Nanobody substitutions against Mycoplasmopsis thioredoxin

Target, thioredoxin from Mycoplasmopsis: MLREVNTQEALDSIKEGKKLLVFHALWCGPCRMYKSTLEELAEKKGVEILRVNIEENREFANQAGVRSIPYTQLYEDGKMVGDLLGFRTFDDLSHELSDFINK

Starting nanobody (VHH), numbered sequentially along the chain: QLQLVESGGGLVQAGGSLRLSCTASGSYNVIGWFRQGPGKEREFVAYIDLDDGGIYYADSVKGRFTISRDNAKNTLYLQMNSLKSEDTAVYYCAALITRGNSASAVWGKGTRVTVSS

Predicted complex (target, then binder):
Amino acid sequence: MLREVNTQEALDSIKEGKKLLVFHALWCGPCRMYKSTLEELAEKKGVEILRVNIEENREFANQAGVRSIPYTQLYEDGKMVGDLLGFRTFDDLSHELSDFINK
Amino acid sequence: QLQLVESGGGLVQAGGSLRLSCTASGSYNVIGWFRQGPGKEREFVAYIDLDDGGIYYADSVKGRFTISRDNAKNTLYLQMNSLKSEDTAVYYCAALITRGNSASAVWGKGTRVTVSS
Repeated sequence: MLREVNTQEALDSIKEGKKLLVFHALWCGPCRMYKSTLEELAEKKGVEILRVNIEENREFANQAGVRSIPYTQLYEDGKMVGDLLGFRTFDDLSHELSDFINK
Repeated sequence: QLQLVESGGGLVQAGGSLRLSCTASGSYNVIGWFRQGPGKEREFVAYIDLDDGGIYYADSVKGRFTISRDNAKNTLYLQMNSLKSEDTAVYYCAALITRGNSASAVWGKGTRVTVSS
């Protein structure tokens, strides 16, 4: 499932389970391309994905150290266990995240 | 290193008009205007995407605001007509530079617009 969240919703959601937290902006071309990948990953792999618009959540994005977008953080039970920068195709993202998804 | 300098903000009465300018010192892929009203989150106003030529407006400003760019001067404009009190905000010029599969933003310092009733 892919959800659009604000700061508080993101903080509450990453406390449990495996989550992707994705920072993006609507005017960002690479971010729009990535959204299709994320929808497919959520549907086919059952990964819960949270998207945060950095323009509407500036302080949170700054605290997370977001310099470029799209930016993806991997969370497991409240702990960040990885990240990646930039968009990916579904096949590439599935490959890069196979350990995270399947463990 | 891209730099953006806004100008043209000020005090204007409701129903009035104002034109904002943003001079850019380099290249970018997308450039536009955002605003942040008192106690609110920053919101999108309008942008021009140079890669596809598209011009995009927030619904709240359609028909009242016009974004344009002078290529020779590398200057972005926002013509604001029929101003309302809810248009009171700091207006930011912003641009995106795309590199590979990601993009990063550059922001101006902002120019204040106050619409009095």

All structures and effects described here were computed, and none was confirmed by experiment.

1. A103Y, in the nanobody's CDR3 loop, was expected to reduce affinity greatly. Ala103 had formed a backbone-to-backbone hydrogen bond with target Ile69, whereas the tyrosine variant could not be placed on the target with confidence. Such a bond draws two main chains close together, which probably left too little room for an aromatic ring. The starting sequence remained the working design.

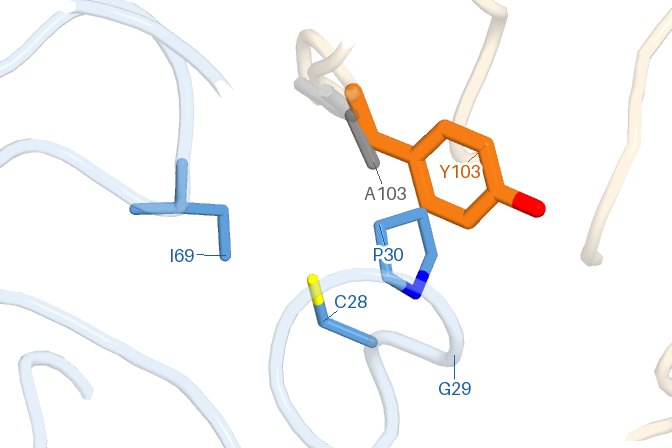
A103Y beside target Cys28, Gly29, Pro30 and Ile69, with the old side chain in gray, the new one in orange and target residues in blue. Each close-up shows one of several predicted models, with close polar atoms joined by dashes; the description keeps to bonds found in a majority of the models.

2. Y47F, at the edge of CDR2, left predicted affinity about the same. Both tyrosine and phenylalanine rested against target Trp27, suggesting that the ring supplied the useful contact and the hydroxyl added little. The working design kept Tyr47.

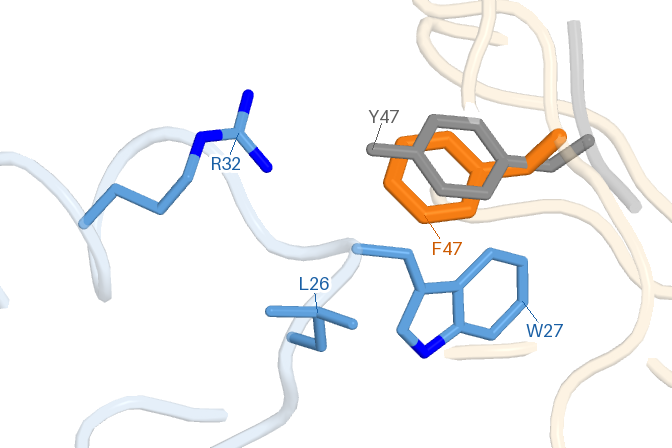
Y47F with target Leu26, Trp27 and Arg32.

3. For L96T, in CDR3, the predicted effect was negative. Leu96 had touched target Trp27 and Cys28, both part of thioredoxin's conserved active-site motif. Threonine reached only Trp27, which also gained a contact with binder Ala105. A shorter, more polar side chain was probably a poorer match for this nonpolar patch, and leucine stayed.

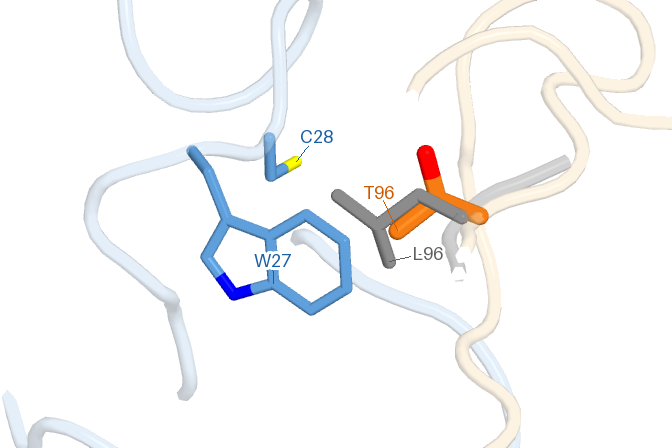
L96T next to target Trp27 and Cys28.

4. G32Y, in the strand following CDR1, had a strongly negative predicted effect and was discarded. Gly32 had only grazed target Trp27, and with tyrosine there was no reliable model of the complex. Because glycine has no side chain, it may have contributed by leaving space for the target's indole ring, space that tyrosine would have filled.

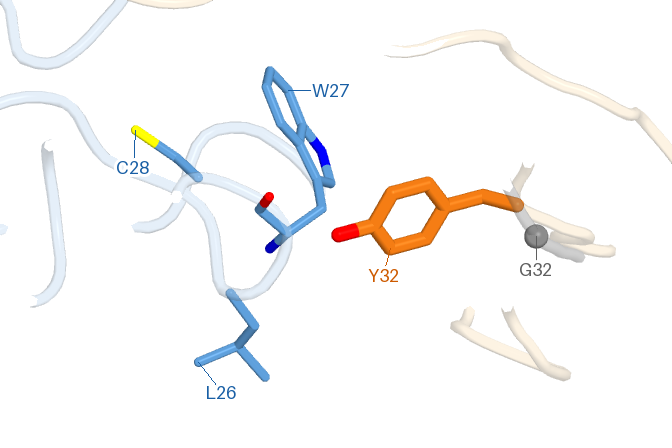
G32Y near target Leu26, Trp27 and Cys28.

5. With L96V, expected affinity was essentially unchanged. Valine kept the contact with target Trp27 and lost the one with Cys28. Around Trp27, binder Ala105 came into contact while binder Val30 and Ala94 dropped away. Valine resembles threonine in shape, and both missed Cys28, so the cost in step 3 more plausibly came from polarity than from shorter reach. Leu96 was retained.

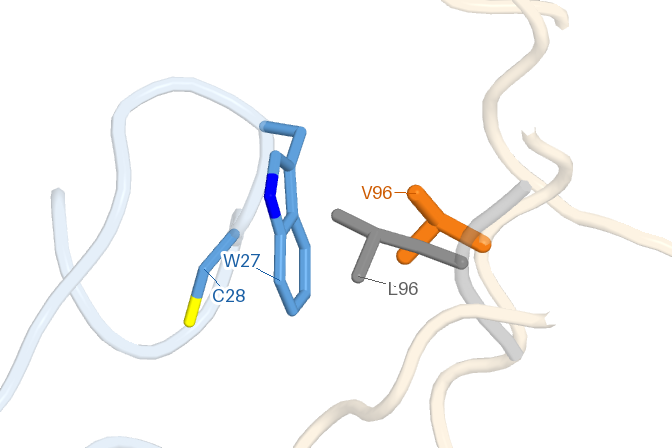
L96V with target Trp27 and Cys28.

6. L96W was expected to reduce affinity by a wide margin. Where leucine had fitted against target Trp27 and Cys28, tryptophan gave no trustworthy binding arrangement and was not kept. Its double ring was probably too large for the site, implying that a hydrophobic residue here also had to meet a size limit.

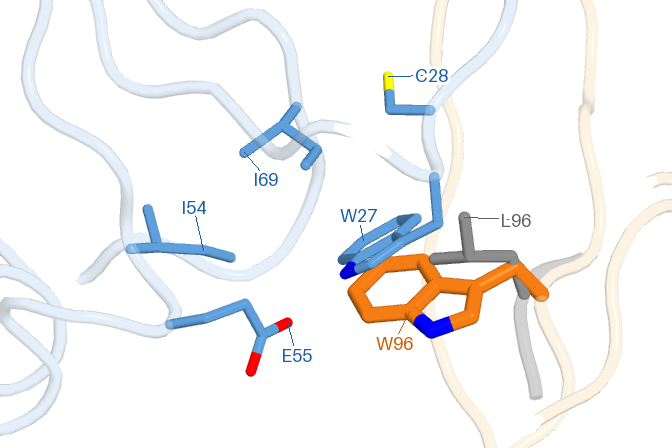
L96W among target Trp27, Cys28, Ile54, Glu55 and Ile69.

7. The predicted effect of Y47I was negative. Tyr47 had lain against target Trp27, but the isoleucine variant's placement was too uncertain for its contacts to be read. Since phenylalanine had been tolerated, a flat aromatic ring seemed to suit this position better than a branched aliphatic group. The working design was left as it was.

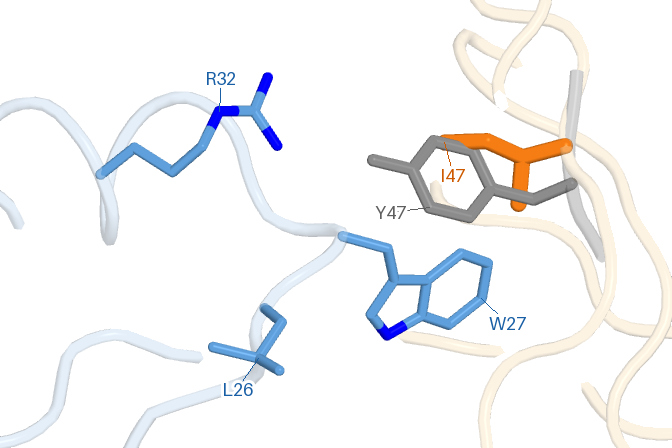
Y47I beside target Leu26, Trp27 and Arg32.

8. L96F had a roughly neutral predicted effect. Phenylalanine met target Trp27 but not Cys28. Elsewhere, binder Phe34 and Ala94 lost their contacts with Trp27, and binder Trp107 parted from target Glu55. The ring appeared to be accommodated by a shift in the surrounding packing that brought no net benefit, and it was not adopted.

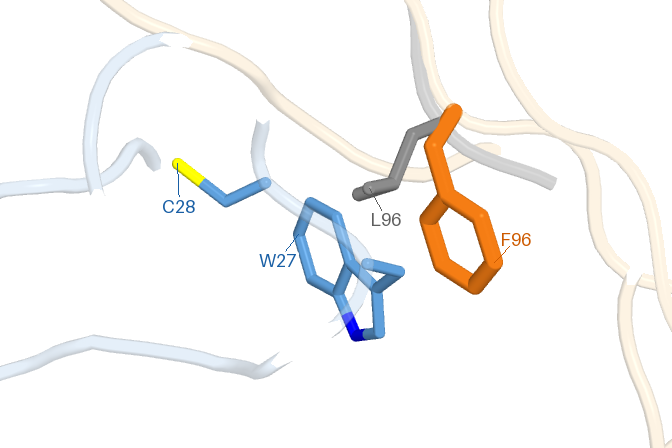
L96F alongside target Trp27 and Cys28.

9. N29D, in CDR1, was expected to enhance affinity and entered the working design. Neither asparagine nor aspartate made a consistent contact with the target, so the contacts did not explain the gain. The added negative charge might have acted at a distance or influenced the shape of the loop, but both ideas remained conjecture.

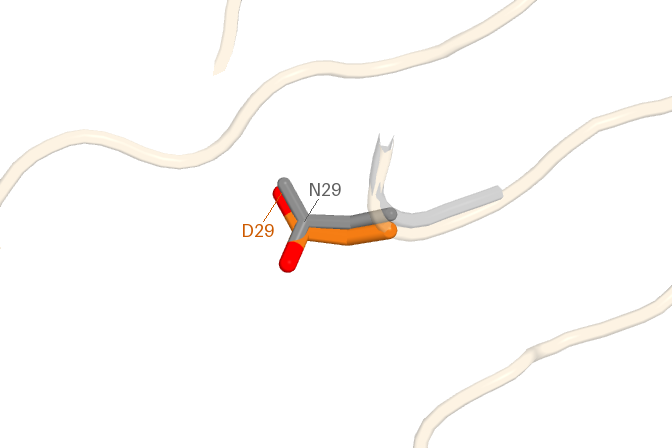
N29D, with no target residue near enough to be drawn.

10. L96Y, made on the design now carrying Asp29, had a negative predicted effect. Tyrosine stayed against target Trp27, gave up Cys28 and formed a hydrogen bond with target Glu55. That bond may not have repaid the cost of removing water from polar groups and fitting a larger ring. A new hydrogen bond was thus no guarantee of improvement, and Leu96 remained.

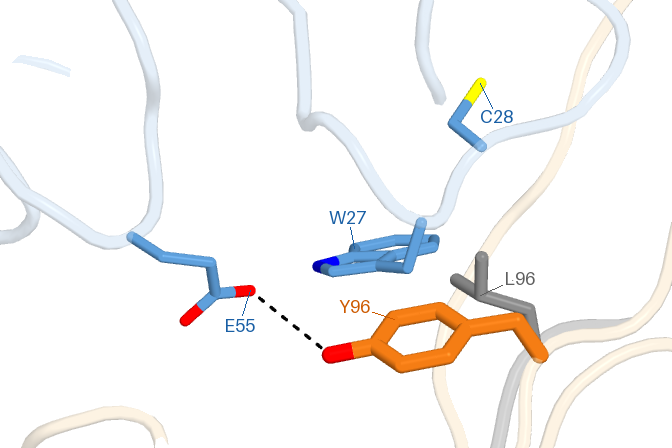
L96Y with target Trp27, Cys28 and Glu55.

11. N101D, in CDR3, was expected to reduce affinity and was set aside. Asn101 had lain against target Gly86 and Phe87, bonding to the Phe87 backbone through both its main chain and its side chain. Aspartate preserved the packing and the main-chain hydrogen bond but lost the other. The likely reason was that asparagine's amide can donate a hydrogen bond to a backbone carbonyl, which a charged carboxylate cannot do.

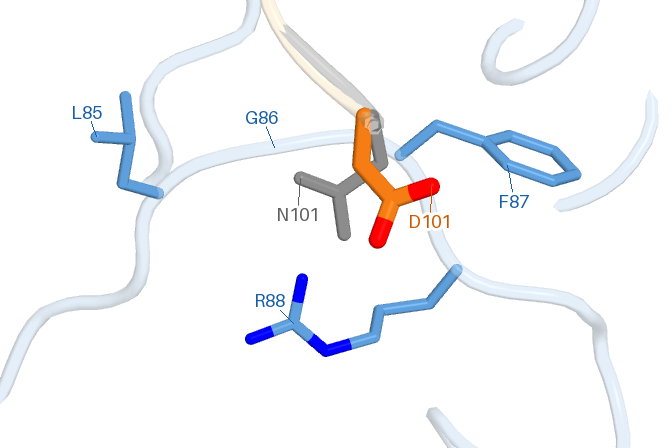
N101D beside target Leu85, Gly86, Phe87 and Arg88.

12. For S104T, also in CDR3, the predicted effect was positive. Serine had simply touched target Ser68, whereas threonine formed a hydrogen bond with it. Both residues carry a hydroxyl, but threonine's extra methyl group restricts side-chain motion and may have favored a geometry suited to bonding. Thr104 joined Asp29 in the working design.

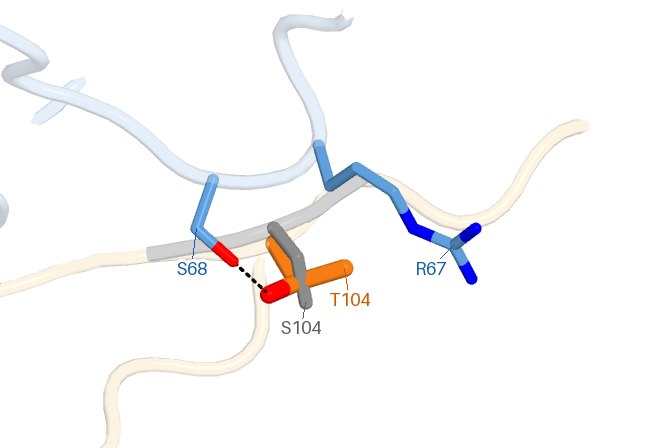
S104T next to target Arg67 and Ser68.

13. A94Y, at the base of CDR3, was expected to reduce affinity sharply. Alanine's small side chain had sat against target Trp27, and tyrosine left the complex without a confidently predicted arrangement. As at binder position 32, a large ring probably intruded on the space that the target's tryptophan needed. Ala94 was kept.

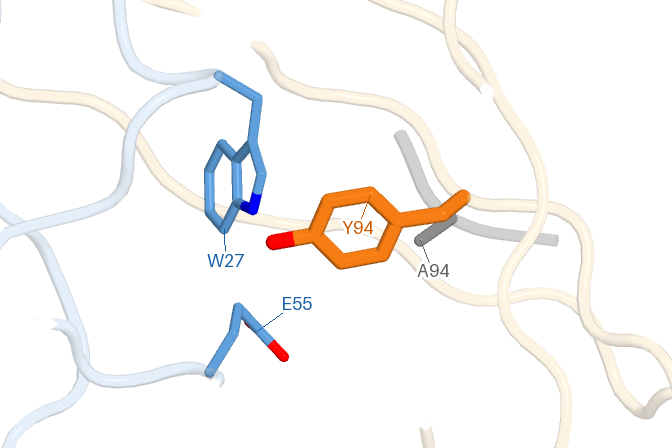
A94Y near target Trp27 and Glu55.

14. The predicted effect of I31T, at the end of CDR1, was strongly negative. Ile31 had made only marginal contact with target Trp27, and threonine had no persistent contact with the target. The changes lay mostly elsewhere: binder Val30, Arg42 and Leu96 separated from target Trp27, Arg58 and Cys28, respectively. Meanwhile, binder Tyr47 gained a hydrogen bond to the Trp27 backbone, and binder Thr104 settled against target Ser68. Ile31, which was retained, may have supported the binding surface from within the nanobody in a way that a smaller polar residue could not.

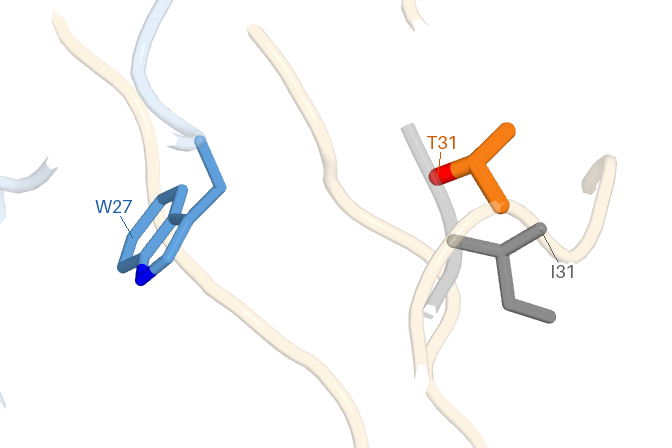
I31T with target Trp27.

15. N101E was expected to reduce affinity severely and was not carried forward. Asparagine's close fit with target Gly86 and Phe87 gave way to a complex that could not be modelled reliably. Like aspartate, glutamate lacks the amide donor, and its greater length may have further disturbed the pairing of the two backbones.

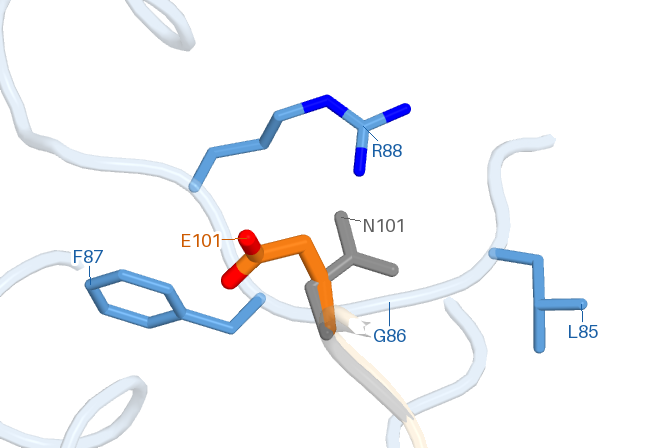
N101E alongside target Leu85, Gly86, Phe87 and Arg88.

16. Y47I, tried again with Asp29 and Thr104 in place, had a strongly negative predicted effect. This time isoleucine was modelled against target Trp27, as tyrosine had been, and binder Ala105 also reached that residue. These contacts did not account for the loss. The direction nevertheless agreed with step 7, supporting the inference that position 47 favored an aromatic ring, and Tyr47 stayed.

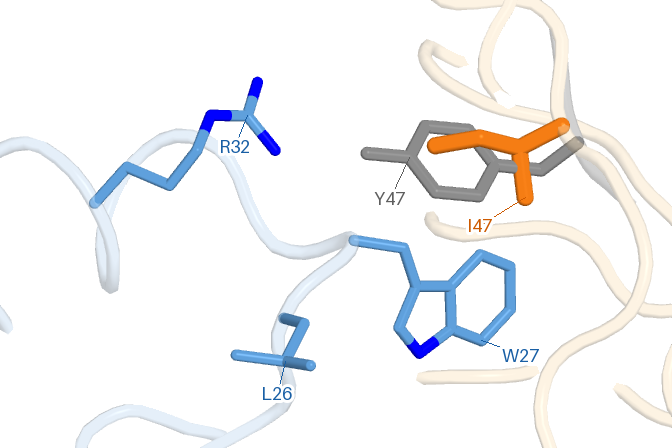
Y47I near target Leu26, Trp27 and Arg32.

17. L96F, repeated on the same working design, was expected to reduce affinity greatly and was rejected. Phenylalanine again touched target Trp27 without reaching Cys28. Binder Phe34, Tyr47 and Ala94 all lost contact with Trp27, while binder Ala105 gained it and binder Thr104 rested against target Ser68. The Tyr47 contact had survived in step 8, so its loss may have contributed to the difference. A substitution that had been neutral in the starting sequence was costly in this one, although the roles of Asp29 and Thr104 could not be separated.

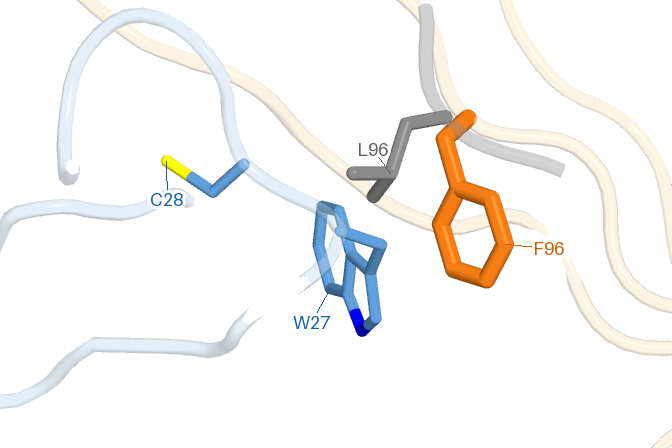
L96F beside target Trp27 and Cys28.

18. T98I, in CDR3, had a positive predicted effect and was taken into the working design. Threonine and isoleucine both lay against target Pro30, so the contact partner was unchanged. Isoleucine keeps threonine's branched shape while replacing its hydroxyl with an ethyl group, which probably made a better nonpolar match for the proline ring.

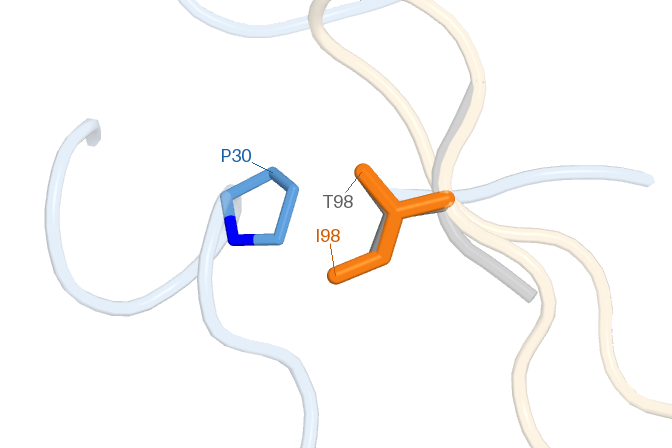
T98I next to target Pro30.

The best design overall carried N29D/S104T/T98I. Its interface was modelled with confidence, and together the substitutions were expected to enhance affinity greatly over the starting nanobody.

Final sequence: QLQLVESGGGLVQAGGSLRLSCTASGSYDVIGWFRQGPGKEREFVAYIDLDDGGIYYADSVKGRFTISRDNAKNTLYLQMNSLKSEDTAVYYCAALIIRGNSATAVWGKGTRVTVSS

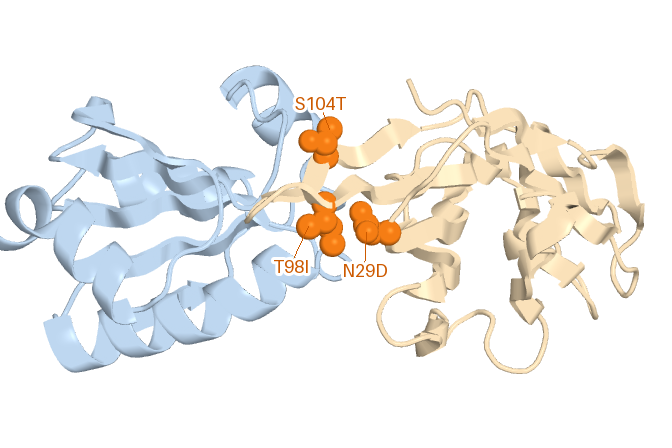
The whole final complex, with the target in pale blue, the binder in pale orange and the side chains of N29D/S104T/T98I as orange spheres.

The predictions favored a binder that surrounded target Trp27 without crowding it. Binder Val30, Phe34, Tyr47, Ala94 and Leu96 formed that surface. Position 47 did best with an aromatic ring, and the small Gly32 and Ala94 were much preferred to tyrosine. Position 96 suited a moderately sized aliphatic residue: leucine also reached target Cys28, and valine was tolerated in the starting sequence. Ile31 was worth preserving despite its slight direct contact.

Along CDR3, the predictions favored nonpolar isoleucine at 98 against target Pro30, asparagine at 101 for the backbone of target Phe87, small alanine at 103 where the main chain paired with target Ile69, and threonine at 104 to bond with target Ser68. Aspartate at binder position 29 was also favored, for reasons that remained unclear. The salt bridge from binder Asp49 to target Arg32 was present in both the starting and final models, as were the contacts of binder Ser102 with target Leu85 and of binder Phe34 and Trp107 with target Glu55. So was the like-charge approach of binder Arg42 to target Arg58, but none of these binder residues was varied.

The predictions argued against large rings at binder positions 32, 94, 96 and 103, threonine at 31 or 96, isoleucine at 47 and acidic residues at 101. Among these, only phenylalanine at 96 was ever tolerated, and that tolerance did not survive changes elsewhere in the nanobody.